Researcher: The target is bacterial ribosome hibernation promoting factor.

Target sequence: MQILITFKNVEPSDYLKTYVEEKLERLEKIMAAPGTADVVFQEEKQRKRVDVKLNGKGIEIHASEEGSAWNEAIDLVVDKVKKQLVRTKDKIQDHRPE

Starting minibinder sequence: SLDDEPGVRFLAYRREGRYLIPVFEVDGLPAVGAYDLEAGELTVPVQKGTTRIRIVRDRKELADAPSVAEAVRRESIALARKAAALLQ

Predicted complex (target, then binder):
Amino acid sequence: MQILITFKNVEPSDYLKTYVEEKLERLEKIMAAPGTADVVFQEEKQRKRVDVKLNGKGIEIHASEEGSAWNEAIDLVVDKVKKQLVRTKDKIQDHRPE
Amino acid sequence: SLDDEPGVRFLAYRREGRYLIPVFEVDGLPAVGAYDLEAGELTVPVQKGTTRIRIVRDRKELADAPSVAEAVRRESIALARKAAALLQ
């Protein structure tokens, strides 16, 4: 998986990079082909925001979460992406033309 | 080693409309930044393999310098080194 990580007004952090990468790489197992992930960490005052765009063959997913803690925001946004990814996989397995 | 931090070499500027574009190298690989003169925002990308890091800073976070161009040059180098360190 190709991963782009943006630290927008956030101090670059190996911890945040590693934490989100490990969770996103587990999602790659659900994908039919290698994809790209675009992650944005952004902070304004006390709000921590994480945006994730996941693109691949038959996949275009965007999710966003906010919180007071990075780990919680990352866990929530990755879970949103995973749920959408599973829904997309189920539709493909049904082989139903739309 | 850590003492061998990736080399960053500044090459030139380009001006593309409202953007001031520092051109430099990180470990011998070409790289470009982007400073939006109207928004006051500097973006510095560095890539190694399948991972790309971008660091974005507002104007107020740039170091004081004799000119905007010099501030952008200095900060682009500093941010590129930070991003490269994450890719080790």

All structures and binding effects discussed here are computed rather than measured.

The first trial changes the binder's R to F at position 54 and V to Y at position 56. What happens?

Modeller: The predicted effect is strongly negative. Both positions lie in binder strand 5, which pairs with a target strand. R54 makes backbone hydrogen bonds to target I5 and F7, and V56 to F7 and N9. With the two aromatic rings, no reliable bound arrangement emerges, and neither mutation can be blamed alone. The starting design remains the incumbent, our best so far.

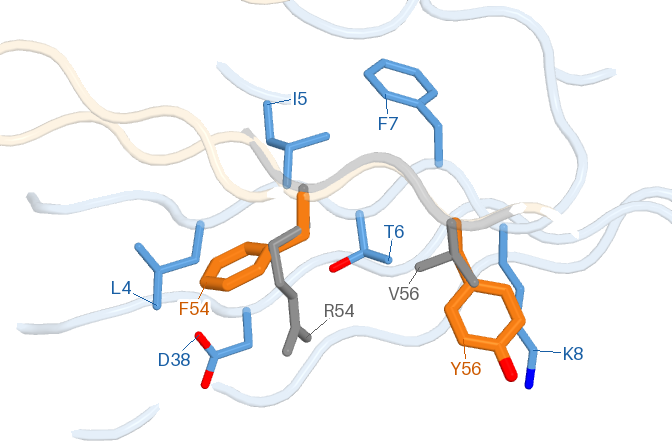
R to F at position 54 and V to Y at position 56 near target L4, T6 and K8, with old side chains gray, new ones orange and target residues blue. Throughout, dashed lines are the polar contacts of just the one model drawn; a bond that most other predictions lack is treated as absent in the text.

Researcher: What about P to H at position 22 with L to H at position 86?

Modeller: The pair is predicted to be helpful, and both enter the incumbent. In binder helix 2, L86 rests against target F7, P12, D14 and K17. H86 instead touches P12, S13 and D14, hydrogen-bonding to D14. Binder R57 also gains a bond to the target F7 backbone, while binder I53 loses contact with target I5. Position 22, in strand 2, has no lasting target contact either way, but its contribution cannot be separated out.

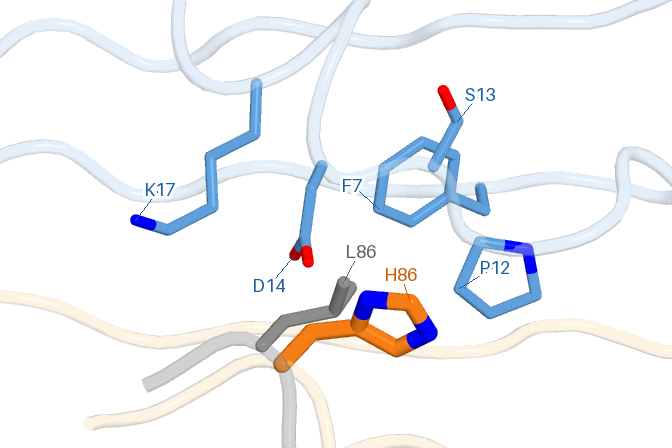
L to H at position 86 beside target F7, P12, S13, D14 and K17.

Researcher: How does R to P at position 54 fare?

Modeller: It is expected to hurt badly. R54 lies against target L4 and T6 and pairs its backbone with I5 and F7, whereas the proline variant cannot be placed with confidence. Proline lacks a backbone amide hydrogen and fits strands poorly, so it probably disrupts the pairing.

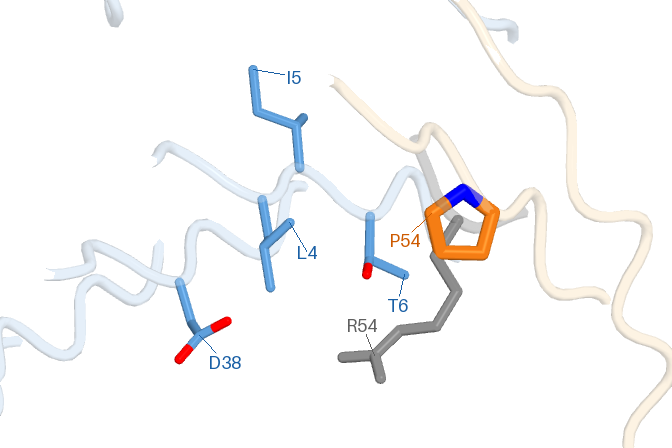
R to P at position 54 near target L4, I5, T6 and D38.

Researcher: And E to Q at position 41?

Modeller: That is predicted to be harmless, with no gain, so E41 stays. From binder strand 4, it forms a salt bridge with target K8, which the uncharged Q41 only grazes. This charge pair apparently contributes little.

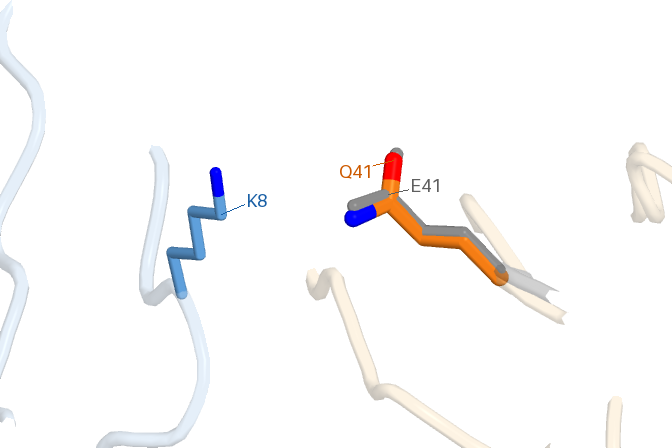
E to Q at position 41 beside target K8.

Researcher: What does R to Y at position 52 do?

Modeller: The predicted effect is neutral, and the incumbent keeps R52. In strand 5, Y52 still leans on target L4 and bonds to the I5 backbone, although the backbone bond to I3 drops out. An aromatic ring seems to cover L4 about as well as arginine's long side chain.

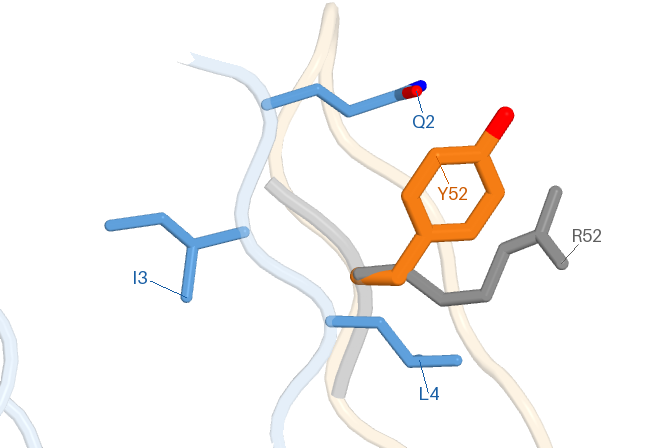
R to Y at position 52 near target Q2, I3 and L4.

Researcher: What about R to L at position 57?

Modeller: This mutation is predicted to be harmful and is set aside. R57, in strand 5, hydrogen-bonds to the backbone of target F7 and V10 and forms a salt bridge with E11. Leucine's side chain can do neither and simply rests against target N9. Binder R54 also loses its contact with target L4. The target's loop likely prefers a polar partner here.

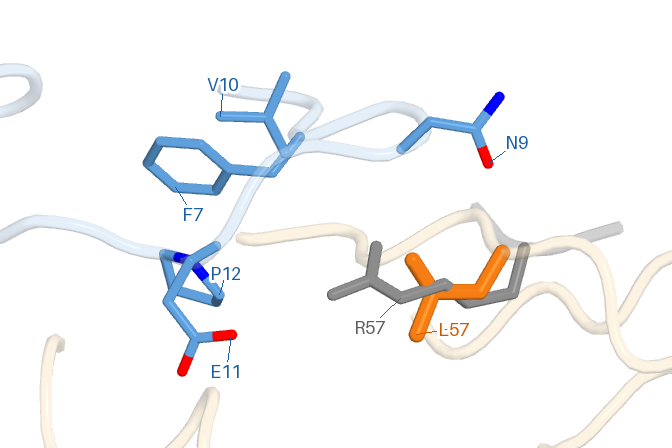
R to L at position 57 near target F7, N9, V10 and E11.

Researcher: The next trial is P to V at position 45. What is the outcome?

Modeller: It is expected to help, and V45 joins the incumbent. Neither residue makes a sustained contact with the target, so the contacts do not explain the gain. Position 45 lies in binder strand 4, and valine suits strands much better than proline, so it may steady the binder's own sheet.

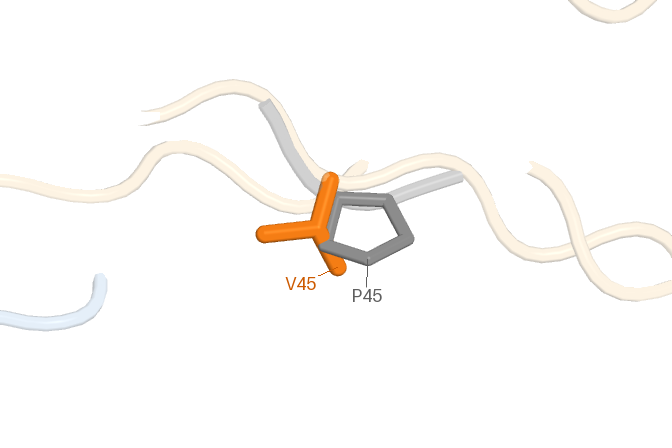
P to V at position 45, with no target residue near enough to be drawn.

Researcher: And R to L at position 54?

Modeller: The predicted effect is large and negative, so R54 stays. Its backbone pairs with target I5 and F7, but L54 pairs with F7 and N9, and the packing moves from L4 and T6 to T6 and K8. This suggests that the strand slips along the target by two residues. Binder I53 also loses target F7, and binder R57 loses its salt bridge to E11.

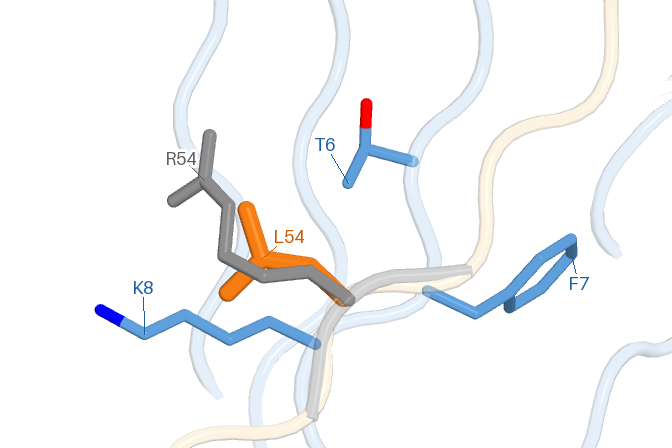
R to L at position 54 near target T6, F7 and K8, with the old binder laid onto the new pose.

Researcher: How about R to F at position 57?

Modeller: It is predicted to be very harmful and is not kept. F57 lies against target N9, V10 and E11, but arginine's hydrogen bonds and salt bridge disappear. The neighbouring binder residue D58 also loses its bonds to target N9. As with leucine, nonpolar contact appears a poor substitute for polar bonding to this loop.

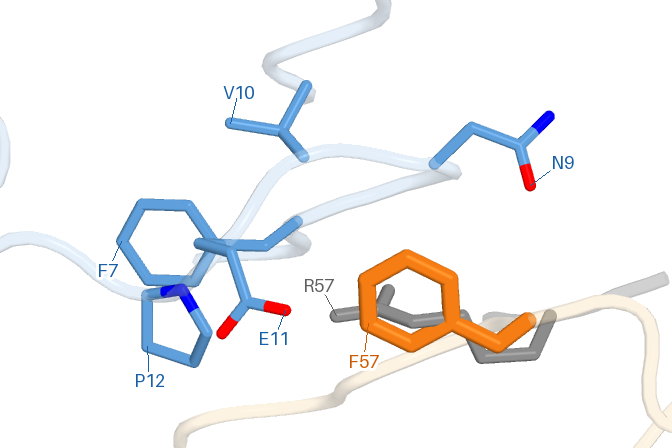
R to F at position 57 beside target N9, V10 and E11.

Researcher: What follows from I to M at position 53 together with L to A at position 87?

Modeller: Together they are expected to hurt severely, and both are dropped. In strand 5, M53 touches target F7 and K17 just as I53 does. In helix 2, L87 only brushes target K17, and A87 has no steady contact. Such small differences do not account for the result. Strand preference or packing within the binder may suffer, but the trial isolates neither mutation.

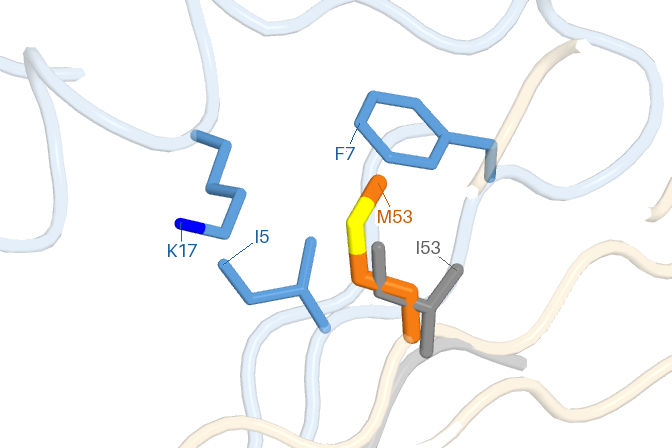
I to M at position 53 near target I5, F7 and K17.

Researcher: And D to G at position 58 with L to V at position 87?

Modeller: The predicted effect is strongly negative, leaving the incumbent unchanged. D58, in strand 5, hydrogen-bonds to target N9, which G58 hardly reaches. V87 gives up leucine's faint contact with target K17. Losing the N9 bonds and adding glycine's flexibility could explain this, but both trials that shorten L87 fare poorly, so that position may matter too.

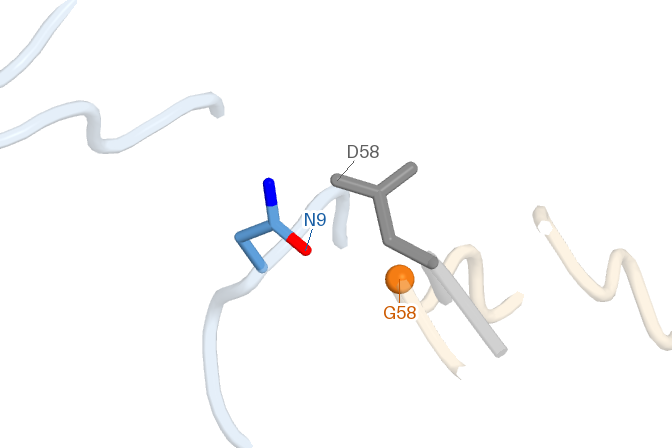
D to G at position 58 beside target N9.

Researcher: What does T to S at position 50 change?

Modeller: It is predicted to be harmless but no improvement, so T50 remains. In this binder loop, either residue sits against target Q2 and makes a backbone bond with I3. Threonine's extra methyl group seems dispensable. Farther away, binder D58 loses a hydrogen bond to target N9 without evident cost.

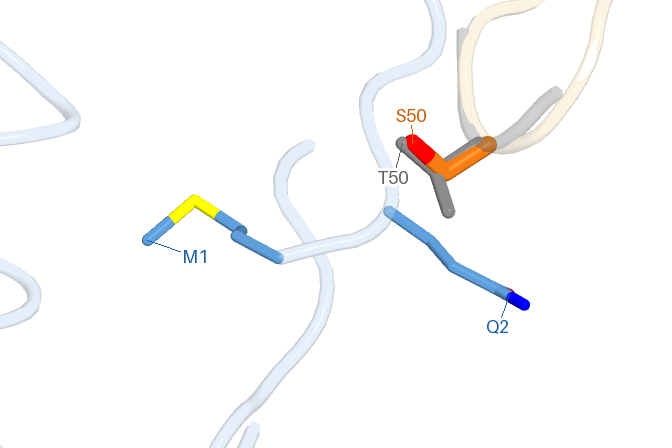
T to S at position 50 near target M1 and Q2.

Researcher: How does H to M at position 86 compare?

Modeller: The predicted effect is positive, and M86 goes into the incumbent. It gives up histidine's hydrogen bond to target D14, keeps P12 and S13, and adds F7 and K17. Flexible, nonpolar methionine plausibly fits the surface formed by the F7 and P12 rings and the hydrocarbon part of K17. Binder T50 also gains a hydrogen bond to the backbone of target M1.

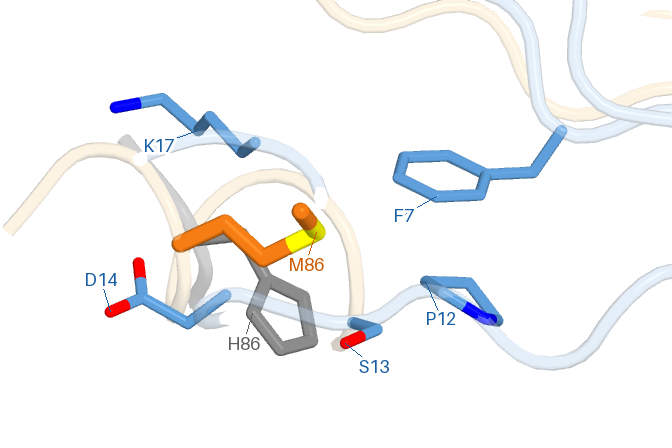
H to M at position 86 beside target F7, P12, S13, D14 and K17.

Researcher: What about R to Y at position 54?

Modeller: That is expected to hurt, so arginine is retained. Y54 preserves the backbone pairing with target I5 and F7 and lies against L4, I5 and T6, but the hydrogen bond to T6 is gone. Binder T50 also loses its contacts with target M1 and Q2. Given the other replacements here, arginine's combination of length, flexibility and a polar tip may be what suits this site.

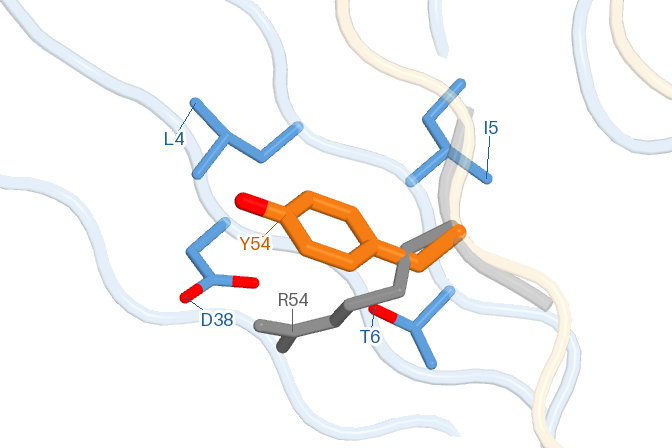
R to Y at position 54 near target L4, I5, T6 and D38.

Researcher: And K to P at position 60?

Modeller: It is expected neither to help nor to hurt, and K60 stays. This position in binder helix 1 has no persistent target contact with either residue. The bond from binder T50 to target M1 disappears, which suggests that it is not essential.

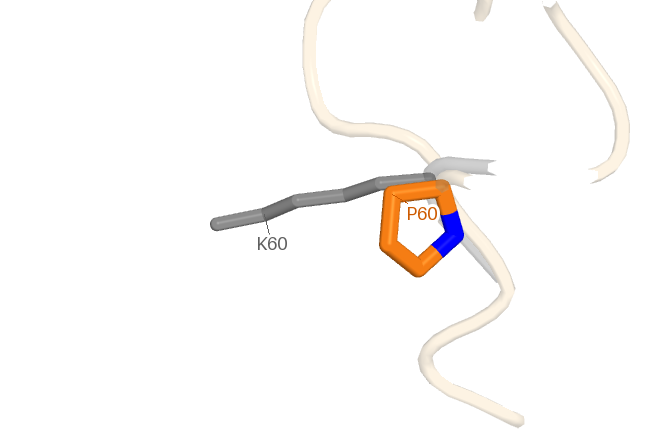
K to P at position 60, with no target residue near enough to be drawn.

Researcher: What happens with T to V at position 51?

Modeller: The predicted effect is neutral, so the incumbent keeps T51. Both residues, in strand 5, only skim target I3, K17 and E21. Valine has nearly threonine's shape, with a methyl in place of the hydroxyl, and so light a contact probably does not distinguish them.

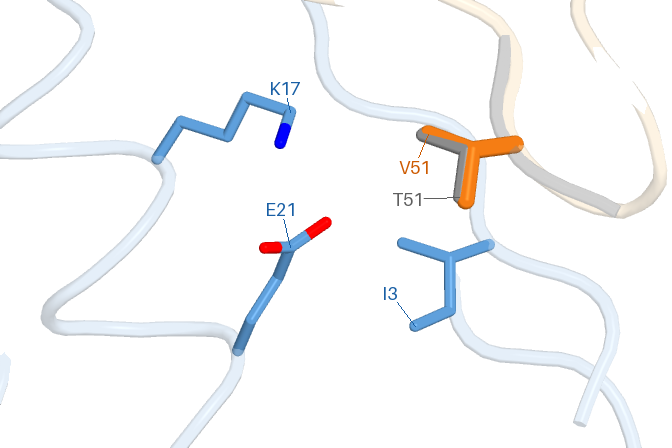
T to V at position 51 near target I3, K17 and E21.

Researcher: Which design is best overall?

Modeller: The one carrying P to H at position 22, P to V at position 45 and L to M at position 86. Relative to the start, the predicted effect is strongly positive, and the interface is modelled with confidence.

Final sequence: SLDDEPGVRFLAYRREGRYLIHVFEVDGLPAVGAYDLEAGELTVVVQKGTTRIRIVRDRKELADAPSVAEAVRRESIALARKAAAMLQ

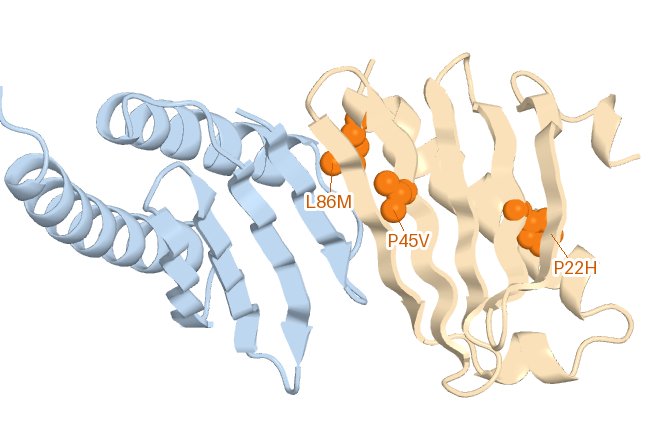
The whole final complex, with the target pale blue, the binder pale orange and the side chains that differ from the start as orange spheres.

Researcher: What does this target want from a binder?

Modeller: The predictions favor a strand paired with the target's own, with binder positions 50, 52, 54 and 56 making backbone bonds along target I3, I5, F7 and N9. Arginine is preferred at 54, over target L4 and T6. Nonpolar side chains surround it: binder I53 meets target I5, F7 and K17, I55 meets P12, and V56 meets K8, though no trial isolates their roles.

At the target's loop, the predictions favor polar partners. In the final model, binder R57 bonds to the target V10 backbone, D58 bonds to N9, and K82 supplies the salt bridge to E11. At binder position 86, methionine is favored over histidine against target F7 and P12, and away from the interface valine is favored over proline at 45. Positions 41, 50, 51, 52 and 60 tolerate the replacements tried.

For predicted binding, avoid proline, leucine or aromatic residues at 54 and nonpolar residues at 57, and be wary of changing I53 or D58 while shortening L87.